# Mutating an antibody Fv against FliW

The starting design was an antibody Fv that lay across the strands and adjoining loops of the flagellar assembly factor FliW from Carboxydothermus hydrogenoformans. All structures and effects described here were computed, and none was measured.

Target sequence: MFILRLFSPAFGEIEADESQIFSFPEGLPGFSHLKKFLLIRHRDNSPFFFLIAIDEPEIYFILIEPSRLLADYHVELSCEQQGLLHLSEETPVLSLNIVRIPPEAKEMIINLKAPVVFNLQEKIARQIILDADYPVRYPIPLSKVKEKADAGTK

Starting design: VH: QVQLVQPGAEVKKPGTSVKLSCKASGGTFSDYAIHWVRQAPGQGLEWIGEIRPFYGIANYAQKFQGRATLTVDKSTSTAYMELSSLRSEDTAVYYCAREEQHWGSKSKWGMDVWGQGTLLTVSS VL: DIVMTQSPDSLAMSLGERVTLNCKASQSVDRQLSWYQQKPGQSPKLLIYQASYRATGVPDRFSGSGSATDFTLTISSVQAEDVADYHCQQYKKYPFTFGQGTKLEIK

Numbering is sequential along each chain. CDR-H3 occupied the middle of the site, with heavy-chain W103 lying on FliW strand residues I98, V99, R100, I109 and I110, and heavy-chain S105 pairing its backbone with that of FliW Y60. On one flank, CDR-H2 covered FliW P29, K113, I129 and V136. On the other, the light chain met FliW R100 and the stretch from P102 to E107.

Each variant was made from, and compared with, the best design up to that point, called the parent sequence.

## Heavy-chain R52D and light-chain Q50S

The predicted affinity conferred by heavy-chain R52D and light-chain Q50S trailed that of the parent sequence by a wide margin. Heavy-chain R52 had sat near another positive charge, FliW R137, while light-chain Q50 hydrogen-bonded to FliW R100. Serine may have been too short to keep that bond, but the variant could not be placed reliably on the target, so neither mutation could be singled out. Both were dropped.

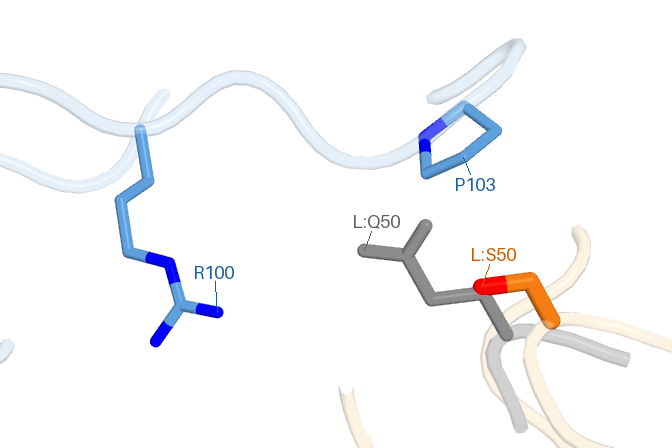
Light-chain Q50S near FliW R100 and P103, with the old side chain in gray, the new one in orange and target residues in blue. Dashes in these pictures mark polar contacts in a single prediction; some don't hold up in repeat predictions, and the text doesn't count them.

## Heavy-chain G104W and light-chain R31Y

Here heavy-chain G104W and light-chain R31Y sharply lowered predicted binding. The glycine had just grazed FliW Y60 and F61, and the arginine had rested on FliW P103 and formed a salt bridge with E104. Crowding in CDR-H3 and loss of the charge pair were both plausible causes, though there was no trustworthy pose to check them against. The starting design remained the parent sequence.

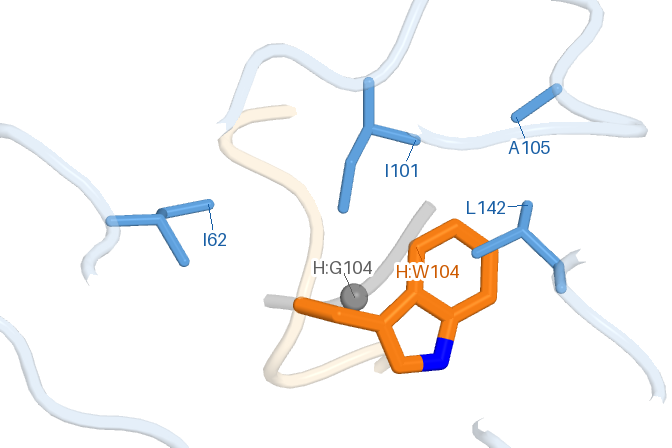
Heavy-chain G104W, with the old binder laid onto the new pose beside FliW I62, I101, A105 and L142.

## Heavy-chain F54I and light-chain Q50D

Binding after heavy-chain F54I and light-chain Q50D was predicted to improve. The aspartate replaced a neutral hydrogen bond to FliW R100 with a salt bridge and also touched P102. The isoleucine kept FliW P29 but gave up Q127 and I129, and heavy-chain Y55 took over the latter contact. Charge pairing looked the likelier source of the gain, although the mutations were not tested apart. Both were carried forward.

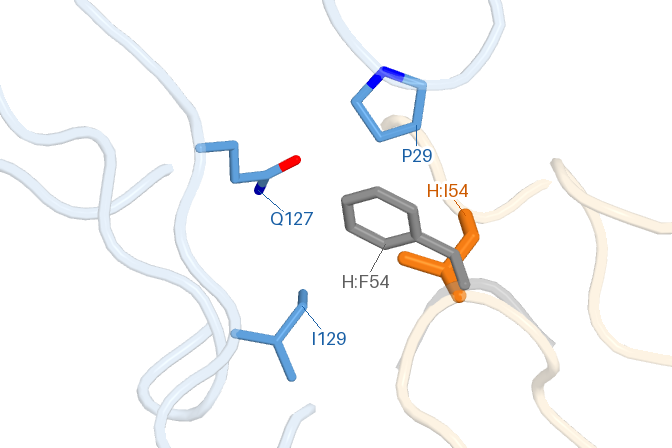
Heavy-chain F54I with FliW P29, Q127 and I129.

## Heavy-chain E99D

With the parent sequence as the baseline, heavy-chain E99D lowered computed affinity. This glutamate, salt-bridged to FliW R137 in the starting design, only brushed it in the parent sequence, and the shorter aspartate made no consistent target contact. Nearby, heavy-chain R52 settled against FliW V136 and R137, and heavy-chain D31 replaced I54 on FliW P29. Because the charge was unchanged, reach probably mattered. The glutamate stayed.

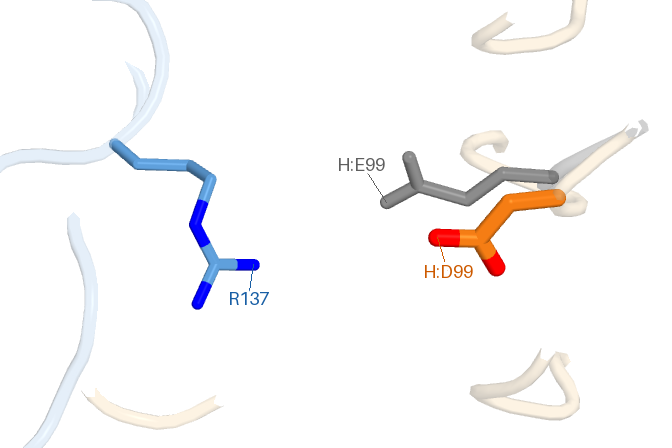
Heavy-chain E99D with FliW R137.

## Light-chain Q32L

With light-chain Q32L applied, binding was expected to stay about the same. The glutamine had only skimmed FliW R100 and I109, whereas leucine packed against P102. Elsewhere the light chain traded contacts, its K92 gaining a salt bridge to FliW E107 while its R31 lost the one to FliW E104. Gains and losses may have cancelled, and the leucine was not kept.

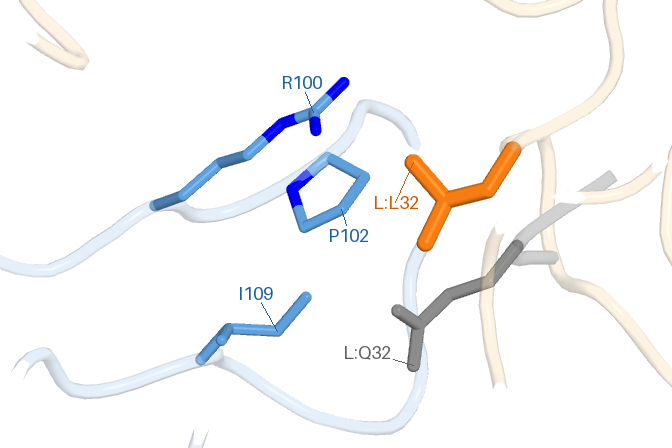
Light-chain Q32L with FliW R100, P102 and I109.

## Light-chain Q32Y

The modelled affinity conferred by light-chain Q32Y far exceeded that of the parent sequence. Tyrosine lay against both FliW P102 and I109 and hydrogen-bonded to the backbone of E107. Nearby, light-chain D30 gained hydrogen bonds to the backbone of FliW K106 and E107.

Leucine had also reached P102 without benefit, so that hydrophobic contact was apparently insufficient. The position seemed to reward a ring long enough to reach I109, tipped with a hydroxyl that could engage the target's backbone. Q32Y joined the parent sequence.

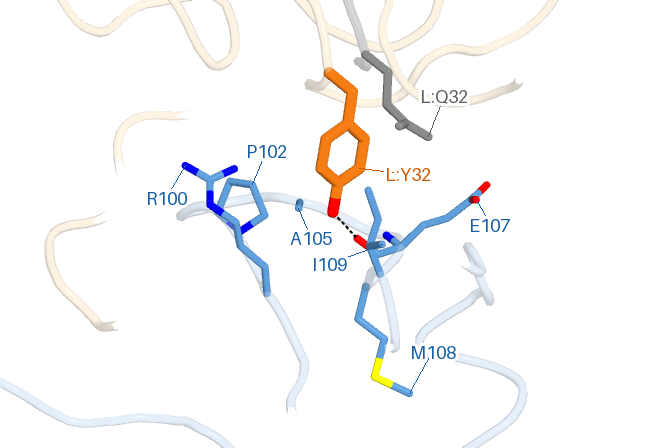
Light-chain Q32Y among FliW R100, P102, E107 and I109.

## Heavy-chain I57W and light-chain D50T

Here heavy-chain I57W and light-chain D50T greatly reduced predicted binding. The isoleucine had leaned on FliW K113, and the aspartate had paired with FliW R100. Threonine could not supply that charge, and tryptophan may have been too bulky, but with no dependable pose these explanations remained conjecture. Neither mutation was retained.

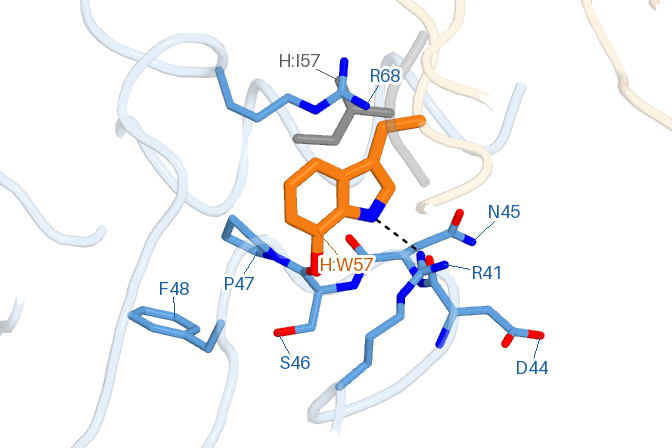
Heavy-chain I57W, with the old binder laid onto the new pose near FliW R41, D44, P47, F48 and R68.

## Heavy-chain H102F and light-chain D30A

Binding after heavy-chain H102F and light-chain D30A was computed to be much weaker. Phenylalanine kept the histidine's contact with FliW F31 and added G30. Alanine, however, lost the aspartate's packing against FliW A105 and K106 and its hydrogen bonds to the K106 and E107 backbone. The salt bridge from light-chain R31 to FliW E104 also went. This suggested a loosened grip by CDR-L1, though a cost from the phenylalanine could not be excluded. The parent sequence stood.

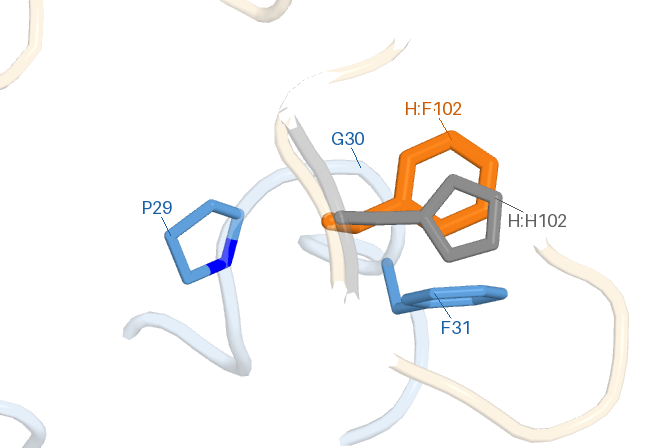
Heavy-chain H102F with FliW P29, G30 and F31.

## Heavy-chain I57S, W103S and S107N

Relative to the parent sequence, heavy-chain I57S, W103S and S107N lowered predicted affinity. The tryptophan had spread across the FliW strands and out to V136 and R137, whereas serine in its place reached only F31 and F61. Heavy-chain S57 let go of FliW K113, while heavy-chain N107 kept the hydrogen bonds to FliW R100 and added one to the I101 backbone. Losing the broad indole surface was the most obvious cost, although the variant did not isolate it. All three mutations were discarded.

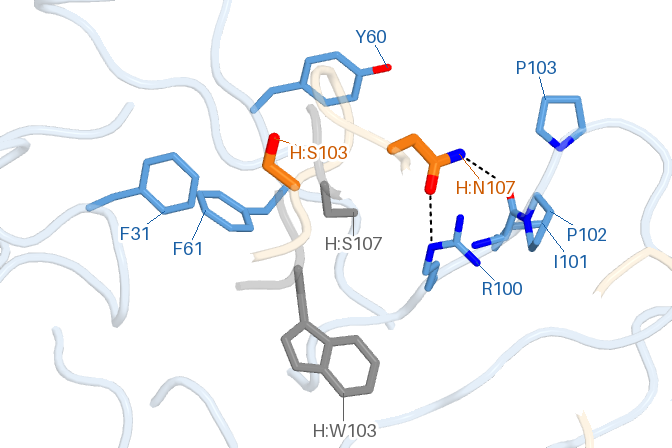
Heavy-chain W103S and S107N with FliW F31, Y60, F61, R100 and I101.

## Heavy-chain R52I, I57T and Q101M

With heavy-chain R52I, I57T and Q101M applied, binding was predicted to be enhanced. The arginine had pressed against the similarly charged FliW R137, and the isoleucine packed against V136 instead. Threonine kept FliW K113 and added V136. Methionine lay along FliW R137, where glutamine had made no lasting contact.

That target arginine also gained a salt bridge to heavy-chain E50 and a hydrogen bond to light-chain Y94, though it lost heavy-chain W109. Removing a competing positive charge plausibly helped it find these partners, but the credit belonged to the set. All three mutations were carried forward.

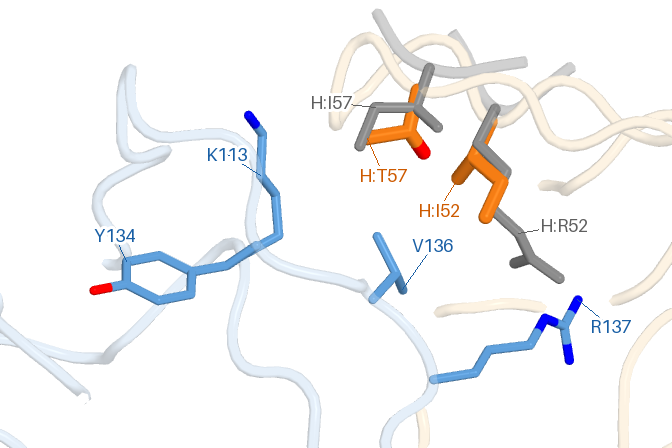
Heavy-chain I57T and R52I with FliW K113, Y134, V136 and R137.

## Heavy-chain Y55G, T57I and M101Q

The computed affinity conferred by heavy-chain Y55G, T57I and M101Q fell far short of that of the parent sequence. The tyrosine had hydrogen-bonded to FliW N111 and Q127 while covering A114, I129 and V136, and glycine left only a faint touch on I129. The reversions at heavy-chain positions 57 and 101 gave up packing against FliW V136 and R137, respectively. Removing the tyrosine probably cost the most, although the reversions could have contributed. The variant was set aside.

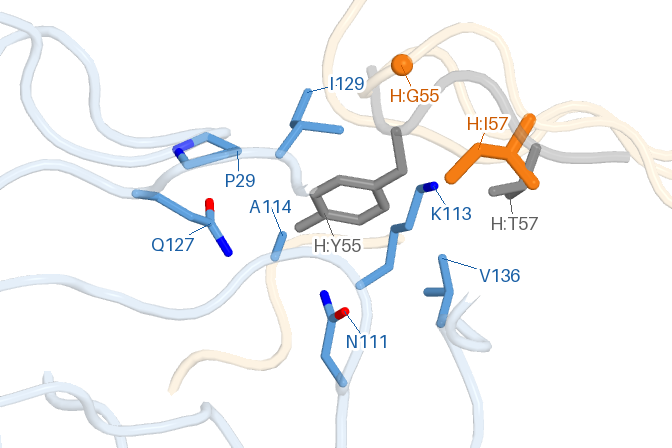
Heavy-chain Y55G and T57I with FliW N111, K113, A114, Q127, I129 and V136.

## Heavy-chain A33Y and K106Y

Here heavy-chain A33Y and K106Y lowered modelled binding steeply. The alanine had scarcely reached FliW R137, and its replacement packed against both V136 and R137, but heavy-chain M101 and W103 lost their contacts with that arginine. At heavy-chain position 106, lysine had lain along FliW E58 and I59, a reasonable place for a positive charge, whereas tyrosine went to P103. The added rings appeared to displace existing interactions, and neither was kept.

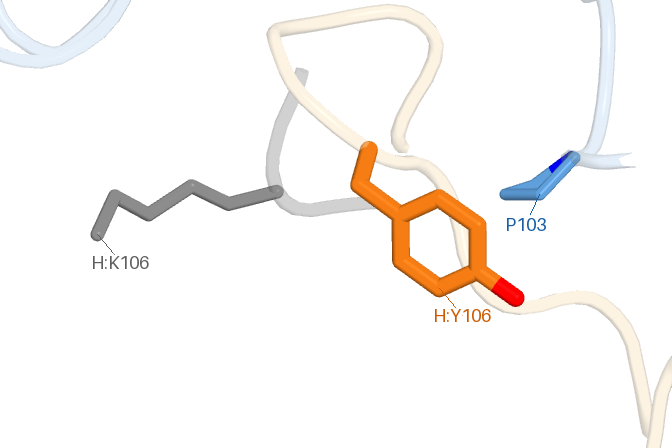
Heavy-chain K106Y, with the old binder laid onto the new pose beside FliW P103.

## Heavy-chain I52W and G104E

Binding after heavy-chain I52W and G104E was predicted to be greatly reduced. Tryptophan kept FliW V136 and added R137, and glutamate sat against FliW F31 and F61, where glycine had only grazed Y60 and F61. Heavy-chain M101 again lost FliW R137. A carboxylate is costly to desolvate against aromatic rings, and both variants that replaced this glycine fared badly, suggesting that the loop needed its small size or flexibility. Each carried a second mutation, however, so that inference was uncertain. The parent sequence was unchanged.

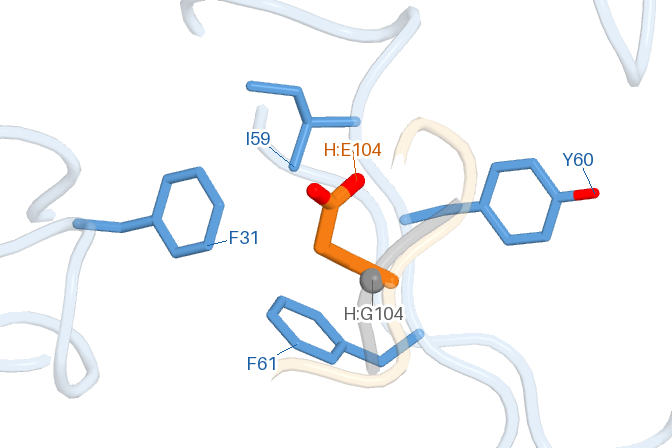
Heavy-chain G104E with FliW F31, I59, Y60 and F61.

## Heavy-chain S105I

Against the parent sequence, heavy-chain S105I kept predicted affinity near baseline. Isoleucine lost the serine hydroxyl's bonds to the backbone of FliW E58 and Y60, but preserved the backbone pairing with Y60 and added packing against I62. Neighbouring heavy-chain K106 came away from FliW E58 and I59. Hydrophobic contact may have offset these losses while the main chain held its register. The serine was retained.

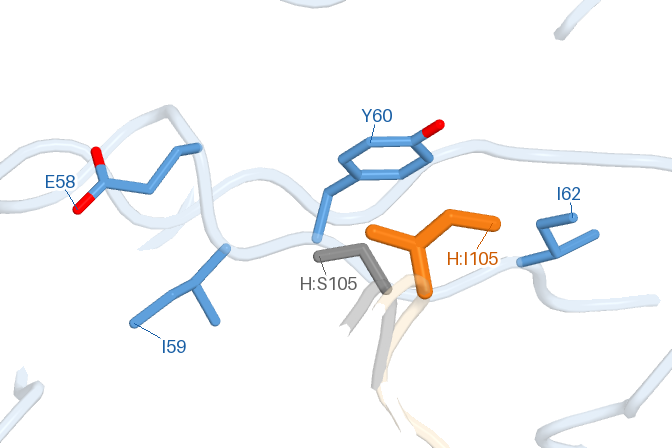
Heavy-chain S105I with FliW E58, I59, Y60 and I62.

## The final design and what FliW wants from a binder

The best design overall carried heavy-chain R52I, F54I, I57T and Q101M with light-chain Q32Y and Q50D. Its predicted binding was far better than that of the starting design, and its interface was modelled with confidence.

Final design: VH: QVQLVQPGAEVKKPGTSVKLSCKASGGTFSDYAIHWVRQAPGQGLEWIGEIIPIYGTANYAQKFQGRATLTVDKSTSTAYMELSSLRSEDTAVYYCAREEMHWGSKSKWGMDVWGQGTLLTVSS VL: DIVMTQSPDSLAMSLGERVTLNCKASQSVDRYLSWYQQKPGQSPKLLIYDASYRATGVPDRFSGSGSATDFTLTISSVQAEDVADYHCQQYKKYPFTFGQGTKLEIK

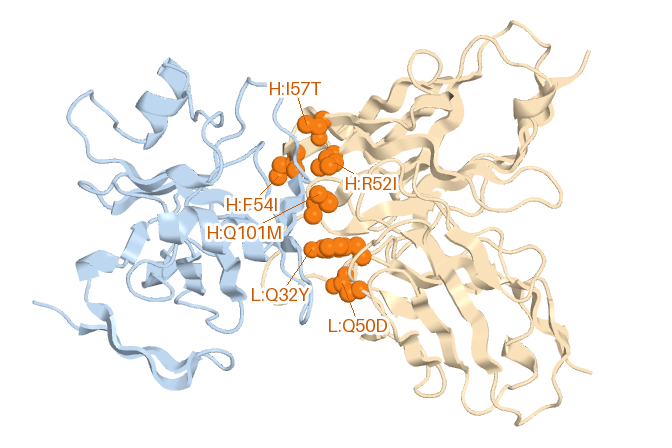
The whole final complex, with FliW in pale blue, the binder in pale orange and side chains that differ from the start as orange spheres.

At the centre, the predictions favored a large aromatic, heavy-chain W103, on FliW's hydrophobic strand residues. Backbone pairing with FliW Y60 at heavy-chain position 105 tolerated either serine or isoleucine. On the flanks they favored tyrosines that both packed and hydrogen-bonded, most clearly light-chain Y32 and probably heavy-chain Y55, with light-chain D30 holding the backbone of FliW K106 and E107.

The target's arginines were best met by acids: light-chain D50 for R100, and heavy-chain E50 and E99 for R137, with glutamate preferred to aspartate at position 99. Around FliW V136 and R137, the predictions favored uncharged side chains of moderate size, namely heavy-chain I52, T57 and M101.

They disfavored a positive charge beside FliW R137, loss of the light-chain aspartates, replacement of heavy-chain G104, and bulky aromatics at heavy-chain positions 33, 52, 57 and 106. These cautions all came from combined mutations, so they apply more firmly to the combinations than to any one position.